# Antibody recognition of a Cro/Cl family transcriptional regulator

The target is a Cro/Cl family transcriptional regulator from Enterobacterales.

Target sequence: MLKRDLISHFGTATAAAKALGVSKSTVSLWKEIVPWQYALLAEKQTDGALTFDSKSYDKTNESAA

Starting Fv, numbered sequentially along each chain: VH: QVQLVQSGAEVKKPGSSVKVSCKASGGSSTFYAIHWVRQAPGQGLEYLGMINIGFGNTTYNEKFKGRVTITADKSTSTAYMELSSLRSEDTAVYYCARRDSGESGFSLAYWGQGTMVTVSS VL: DVVMTQSPLSLPVTLGQPASISCRSSQSLLTYRGDNLLYWFQQRPGQSPRRLIYKASNRDSGVPDRFSGSGSGTDFTLKISRVEAEDVGVYYCMQSSHFPPTFGQGTKLEIK

The two are predicted to dock like this:
Amino acid sequence: MLKRDLISHFGTATAAAKALGVSKSTVSLWKEIVPWQYALLAEKQTDGALTFDSKSYDKTNESAA
Amino acid sequence: QVQLVQSGAEVKKPGSSVKVSCKASGGSSTFYAIHWVRQAPGQGLEYLGMINIGFGNTTYNEKFKGRVTITADKSTSTAYMELSSLRSEDTAVYYCARRDSGESGFSLAYWGQGTMVTVSS
Amino acid sequence: DVVMTQSPLSLPVTLGQPASISCRSSQSLLTYRGDNLLYWFQQRPGQSPRRLIYKASNRDSGVPDRFSGSGSGTDFTLKISRVEAEDVGVYYCMQSSHFPPTFGQGTKLEIK
Repeated sequence: MLKRDLISHFGTATAAAKALGVSKSTVSLWKEIVPWQYALLAEKQTDGALTFDSKSYDKTNESAA
Repeated sequence: QVQLVQSGAEVKKPGSSVKVSCKASGGSSTFYAIHWVRQAPGQGLEYLGMINIGFGNTTYNEKFKGRVTITADKSTSTAYMELSSLRSEDTAVYYCARRDSGESGFSLAYWGQGTMVTVSS
Repeated sequence: DVVMTQSPLSLPVTLGQPASISCRSSQSLLTYRGDNLLYWFQQRPGQSPRRLIYKASNRDSGVPDRFSGSGSGTDFTLKISRVEAEDVGVYYCMQSSHFPPTFGQGTKLEIK
């Protein structure tokens, strides 16, 4: 799940953070990809309008970063 | 076949609360959200919020901040929408809706029959 | 919130003639996945809304093929190729690309 798509769905980083129960500063610390735990939560909070895709996290879970 | 059956019409006084039910039946839809939408007489449609019956997750329209509470009973596949501190402008038909199984998000494929809530002194 | 603007708000049409309803959004509805999350609903008098079109251009099952949706980004159109008496009602567009979902004001279709 791209952070840009999460923010675009909710309109602002503040609104996205509120929907996920985290601070705006927490969202600001994320890079390009929403952490997998919050991607799963976002899927539930949006009835699947934002989707968790496990393939996006195979690259993130590789220690090469 | 998905069906959404709502509770009957209600007449309420200003300042009171109303609780509308929506029973979902048909299909294996335990983890689908029930969405709530209202329509004032002769006016357009307005989104209130949602609950996933299976998970209990809720998302609200900020416009109704602090007045809308959406709950569910997983054992009966029933969602509830409670609106508090009622005003005359809350007079509307309240609908529940659900997406189709092959869809995602707020696509609102199935609708309940509606529940008329009249707020009058 | 994304503002949805419908035009016209009142649409008198002669039976058998075409009808066209415009819906414009204050923000693009095109998502990263390439979908425009725009929906059209019909509400007959005294009834619940019925979805006609999903994702801008896809007809729901059981919807007559005289109904078609088109558009992308911010401009969308619902067309009825030949209006029938059963088409009387109010038509709404809705977007779900941005939370909260928002609806147009409605277009009342009447037979003149």

Nothing here is measured; all structures and effects on binding are computed predictions.

## VH S104K

Given VH S104K, the antibody is predicted to bind better. In CDR-H3, serine rests against target G48, whereas lysine has no stable partner, so the contacts do not explain the gain. The replacement enters the baseline.

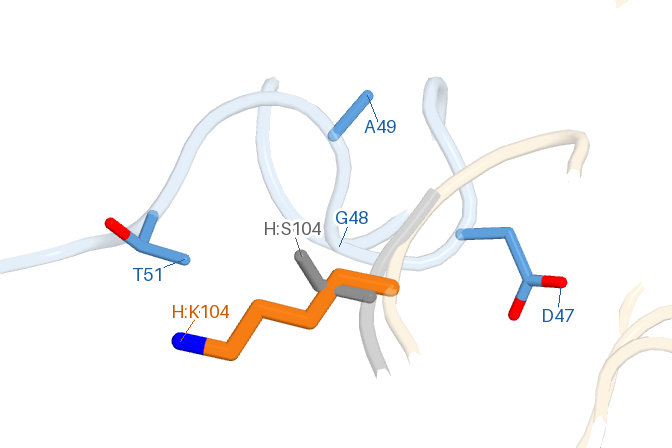
VH S104K, with the old side chain gray, the new one orange, and target D47, G48, A49 and T51 blue. Dashes in these pictures mark polar contacts in a single prediction; some don't hold up in repeat predictions, and the text doesn't count them.

## VH Y32W + VL Y32L + VL F99W

Against the baseline, this mutant's predicted binding is far worse. Beforehand, VH Y32 grazes target D47, VL Y32 lies against target D5, and VL F99 meets target H9 and F10. The mutant cannot be placed reliably, and no single replacement can be blamed. The baseline stands.

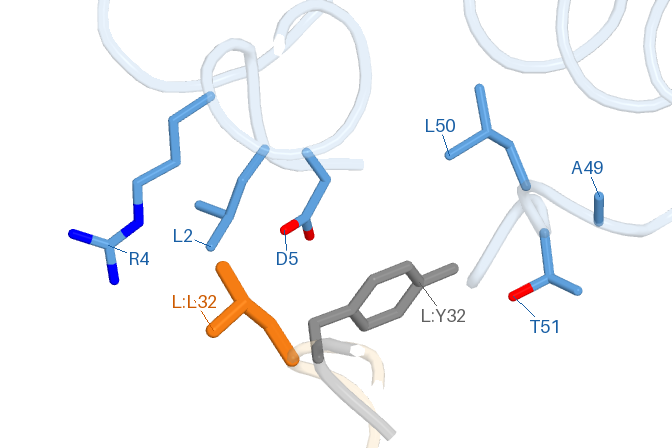
VL Y32L beside target L2, R4, D5 and A49 to T51.

## VH F106P

For VH F106P, the computed verdict is an improved binder. Phenylalanine leans on target A49; proline only brushes target T46 and D47. Hydrogen bonds appear elsewhere, from VH T59 to target Q45 and from VL R33 to target T51. Proline may stiffen CDR-H3 or let neighboring loops settle closer. It is carried forward.

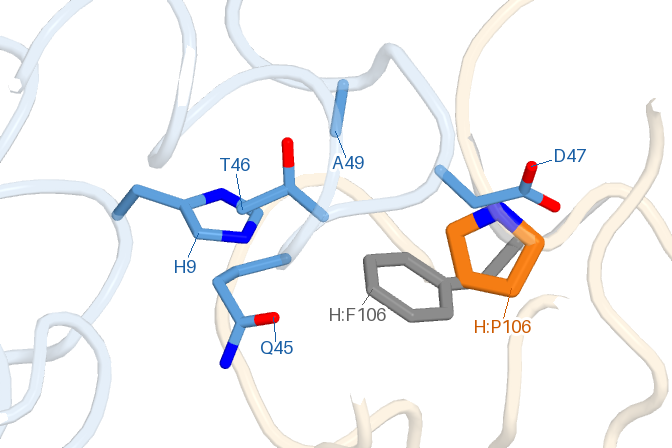
VH F106P beside target H9, Q45, T46, D47 and A49.

## VH F31D + VH A33H + VH F55A

With these replacements, the antibody is expected to bind better. In CDR-H1, F31 has no lasting contact, but D31 forms a salt bridge with target K44. Where VH A33 merely sits against target D47, histidine touches both D47 and K44, hydrogen-bonding to the former and to the latter's backbone. In CDR-H2, A55 retains the contact with target K44, and M50 gains one with target T46.

Complementary charge and added hydrogen bonds plausibly help, although the contributions cannot be separated. All three join the baseline.

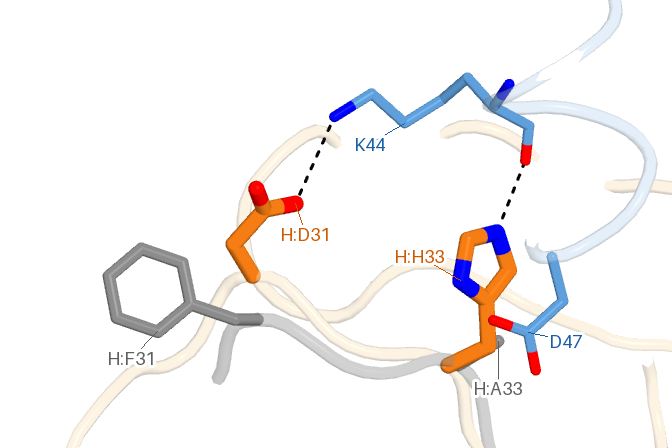
VH A33H and VH F31D with target K44 and D47.

## VH R99Y

Compared with the baseline, VH R99Y is predicted to bind far worse. This CDR-H3 arginine lies against target D47, pairs with its charge and hydrogen-bonds to its backbone. Tyrosine yields no dependable pose, probably because a neutral ring cannot reproduce that grip. Arginine stays.

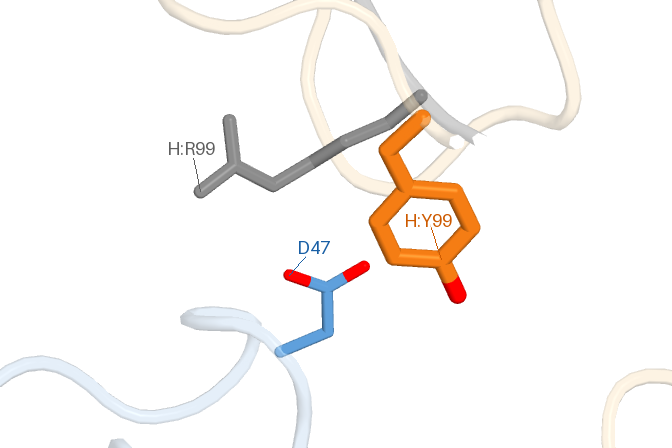
VH R99Y laid onto the baseline pose, with target D47.

## VH G105N

The computed verdict on VH G105N is a severely impaired binder. The backbone hydrogen bond between this CDR-H3 glycine and target D47 disappears, and the antibody shifts. CDR-L1 gains contacts with target R4 and D5, while CDR-H2 loses packing against target K44 and Q45. The loop may need glycine's small size or unusual backbone freedom, and glycine is kept.

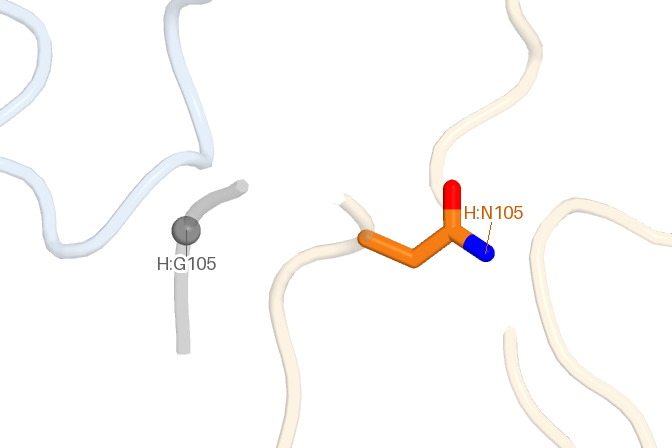
VH G105N, with the baseline antibody laid onto the mutant's pose.

## VL F99L

If the antibody carries VL F99L, it is expected to bind far worse. Like phenylalanine, leucine in CDR-L3 touches target H9 and F10 and makes a backbone hydrogen bond with H9, but VH M50 loses contact with target Q45. The similar contacts hardly explain so large a drop; a flat ring may fit these aromatic partners more closely. The baseline is unchanged.

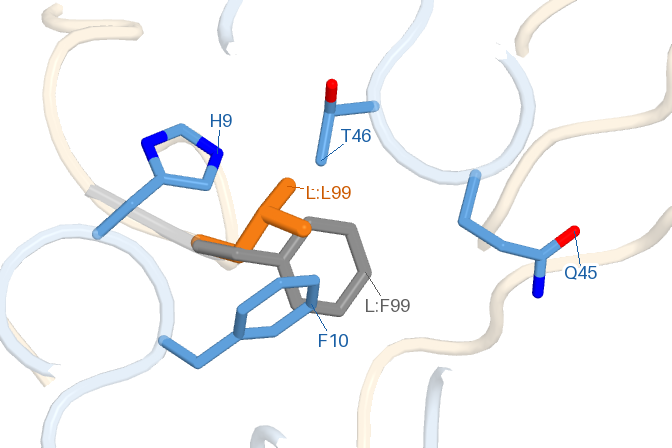
VL F99L with target H9, F10, Q45 and T46.

## VH H35K

Set against the baseline, VH H35K has far worse modelled binding. The CDR-H1 histidine hydrogen-bonds to target D47, and lysine makes a salt bridge instead. VH M50 and P106 gain contacts along target D47 to A49, but CDR-H2 loses packing against target K44 and Q45. The longer, charged side chain seems to unsettle the surrounding fit. Histidine remains.

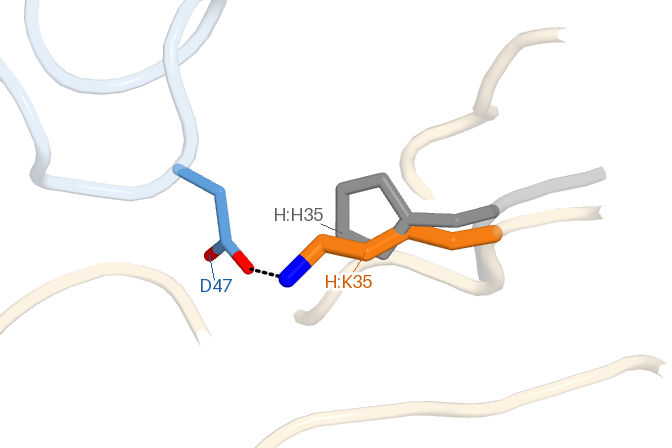
VH H35K with target D47.

## VL F99I

For VL F99I, the prediction is a greatly impaired binder. Phenylalanine's contacts with target H9 and F10 give way to an uncertain pose. Isoleucine, like leucine, is hydrophobic but lacks a ring, suggesting that hydrophobicity alone is insufficient here. It is not retained.

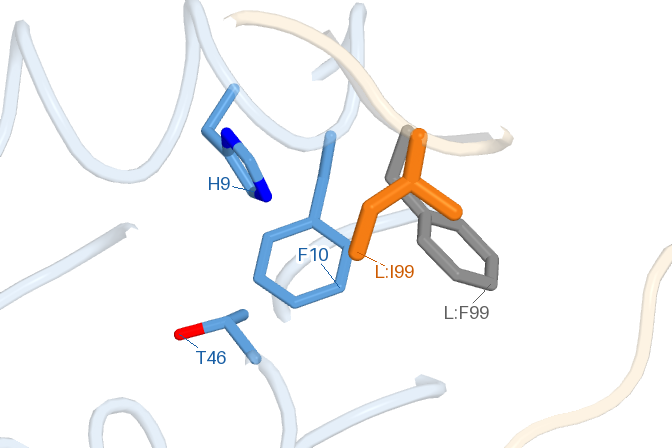
VL F99I with target H9, F10 and T46.

## VH H33T + VL S97L + VL F99Y

Given these replacements, the antibody is predicted to bind far worse. VH T33 still hydrogen-bonds to target D47 but lacks histidine's reach to target K44. VL L97 and Y99 preserve the backbone bonds to target H9, and tyrosine still meets target H9 and F10. Elsewhere, VL Y32 releases target D5 and T51. The shorter VH side chain or the added VL bulk could be responsible, and none is kept.

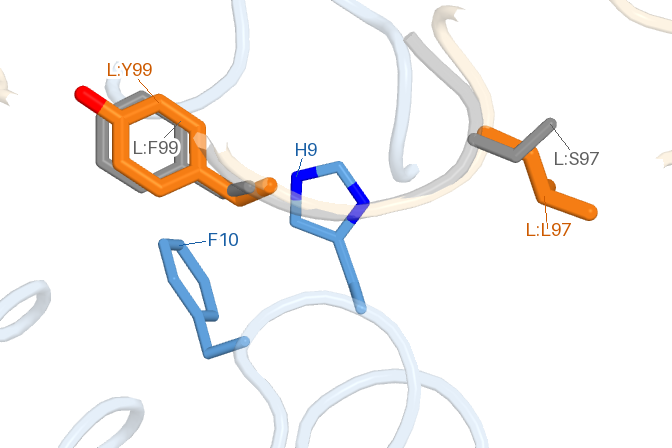
VL F99Y and VL S97L with target H9 and F10.

## VH H33N + VH R99K + VL H98T

Relative to the baseline, this mutant's computed binding is far worse. VH N33 keeps the bond to the backbone of target K44 but no longer packs against that residue. VH K99 makes the same kinds of contact with target D47 as arginine. VL T98 loses histidine's bond to the backbone of target S8 and only skims that region. Several small losses may add up. The baseline holds.

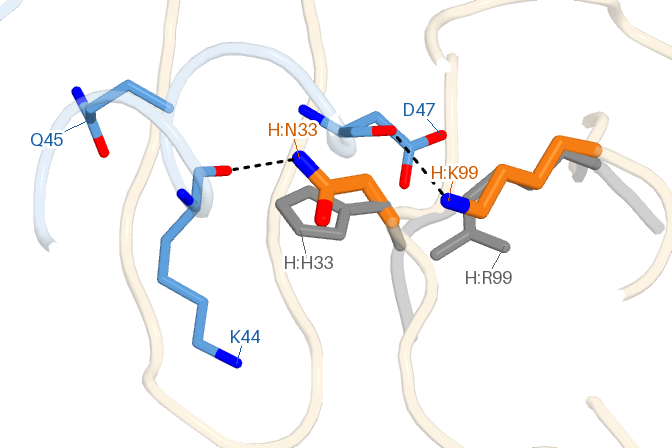
VH H33N and VH R99K with target K44, Q45 and D47.

## VH H33S + VH N52L + VH K104P

The modelled verdict here is a much poorer binder. Of histidine's contacts, VH S33 retains only a hydrogen bond to target D47. VH L52 touches target K44 as asparagine does, and VH P104, like lysine, scarcely meets the target. The VH D31 salt bridge disappears, as does VH M50 packing against target Q45 and T46. A looser hold on this helix is a plausible cause. The set is discarded.

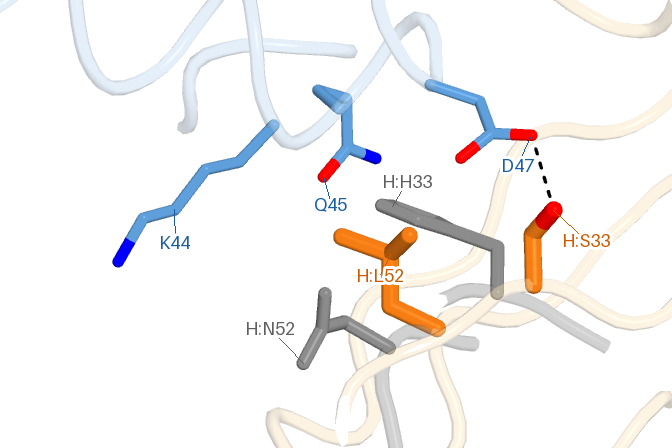
VH H33S and VH N52L with target K44, Q45 and D47.

## VH H33A + VH R99Q + VL H98F

With this combination, the antibody is expected to bind far worse. It removes side chains that hydrogen-bond to target K44, D47 and S8, along with the charge paired with D47. No trustworthy pose emerges, so the loss cannot be apportioned. The baseline stays.

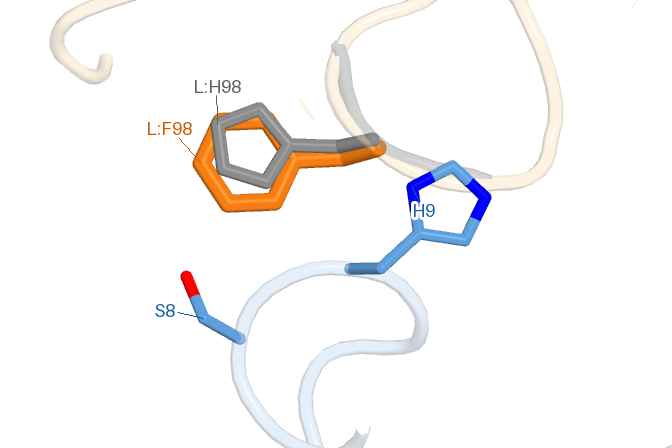
VL H98F laid onto the baseline pose, with target S8 and H9.

## VH H35K + VH N52E + VH R99K

Weighed against the baseline, this mutant is predicted to bind far worse. Both lysines form salt bridges with target D47, and VH E52 turns a packing contact with target K44 into another. However, VH K99 lacks arginine's bond to the target backbone, and VH H33, M50 and A55 lose packing against target K44 or Q45. Extra charge pairs apparently cannot substitute for fit, and VH H35K is already costly alone. None is adopted.

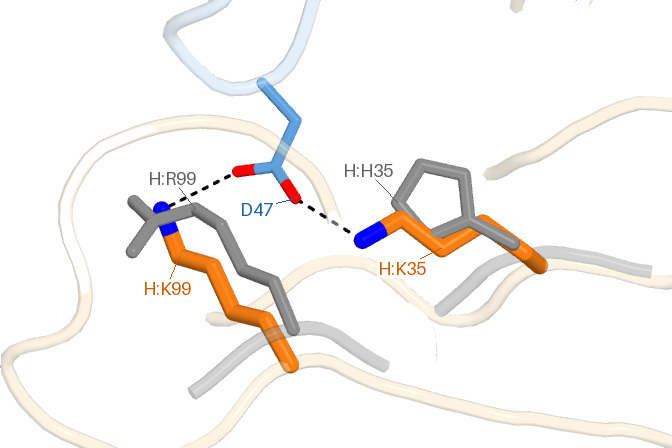
VH R99K and VH H35K with target D47.

## VH M50Y

For VH M50Y, the computed verdict is a strongly impaired binder. Methionine in CDR-H2 lies across target Q45 and T46; tyrosine meets target D47 instead. Despite new contacts elsewhere, VH D31 and H33 both lose target K44. The rigid ring may crowd a space that a flexible chain fills comfortably. Methionine is retained.

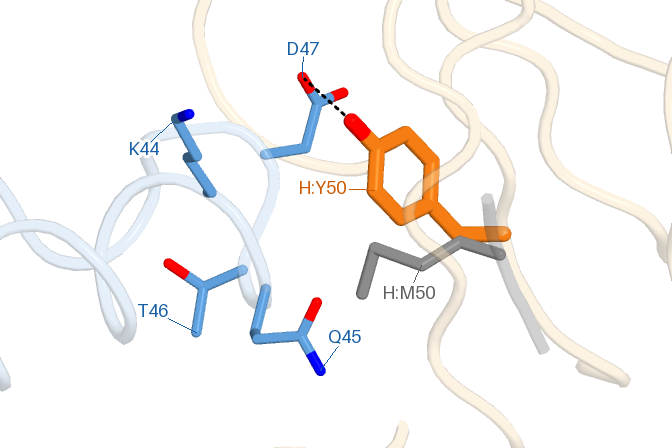
VH M50Y with target K44 to D47.

## VL R33N

If given VL R33N, the antibody is predicted to bind far worse. The CDR-L1 arginine hydrogen-bonds to target T51 and the backbone of target A49. Asparagine only grazes T51, presumably being too short to bridge the gap. The baseline keeps arginine.

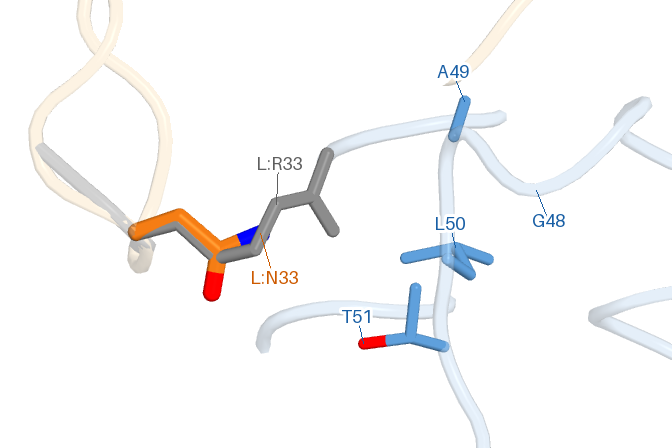
VL R33N with target G48 to T51.

## VH R99N

Beside the baseline, VH R99N has far worse predicted binding. Arginine's salt bridge and hydrogen bond to target D47 give way to a complex with no reliable arrangement. As with tyrosine, loss of a long, positively charged donor is the likely cause. The replacement is dropped.

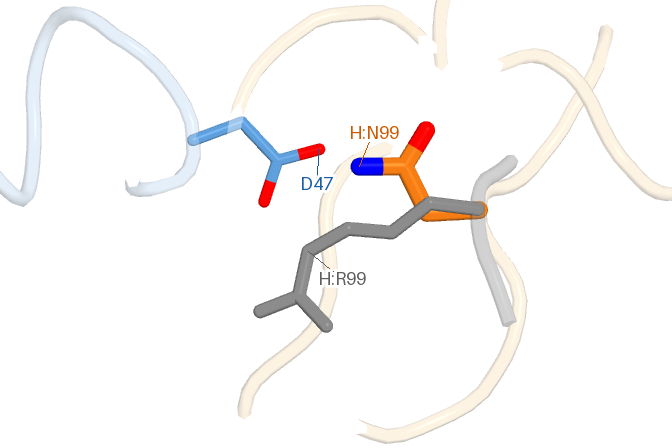
VH R99N laid onto the baseline pose, with target D47.

## What this target wants from a binder

The best design of the series carries VH F31D + A33H + F55A + S104K + F106P. It is predicted to bind far better than the start, with a confidently modelled interface.

Final Fv: VH: QVQLVQSGAEVKKPGSSVKVSCKASGGSSTDYHIHWVRQAPGQGLEYLGMINIGAGNTTYNEKFKGRVTITADKSTSTAYMELSSLRSEDTAVYYCARRDSGEKGPSLAYWGQGTMVTVSS VL: DVVMTQSPLSLPVTLGQPASISCRSSQSLLTYRGDNLLYWFQQRPGQSPRRLIYKASNRDSGVPDRFSGSGSGTDFTLKISRVEAEDVGVYYCMQSSHFPPTFGQGTKLEIK

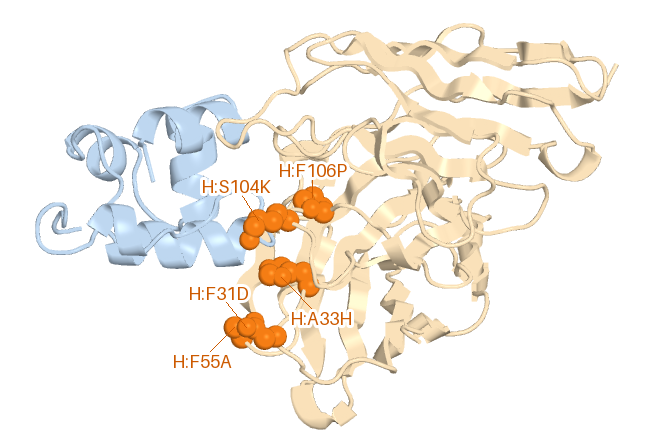
The whole final complex, with the target pale blue, the antibody pale orange and side chains that differ from the start as orange spheres.

The predictions favor surrounding the target's loop residue D47 with hydrogen-bonding partners: arginine at VH 99, histidines at VH 33 and 35, and the backbone of glycine at VH 105. On the adjoining helix, target K44 suits aspartate at VH 31, histidine at VH 33 and alanine at VH 55, a combination supported only as a group. Target Q45 and T46 suit flexible methionine at VH 50, with VH N57, T58 and T59 hydrogen-bonding to Q45.

In VL, the predictions favor phenylalanine at 99 against target H9 and F10, and a long arginine at 33 reaching target A49 and T51. In CDR-H3, lysine at 104 and proline at 106 are favored despite little direct contact.

They disfavor neutral replacements at VH 99, aliphatic ones at VL 99, added bulk at VH 50 or 105, and a short side chain at VL 33. Even a new salt bridge, as from lysine at VH 35, is best avoided when it costs packing against target K44 and Q45.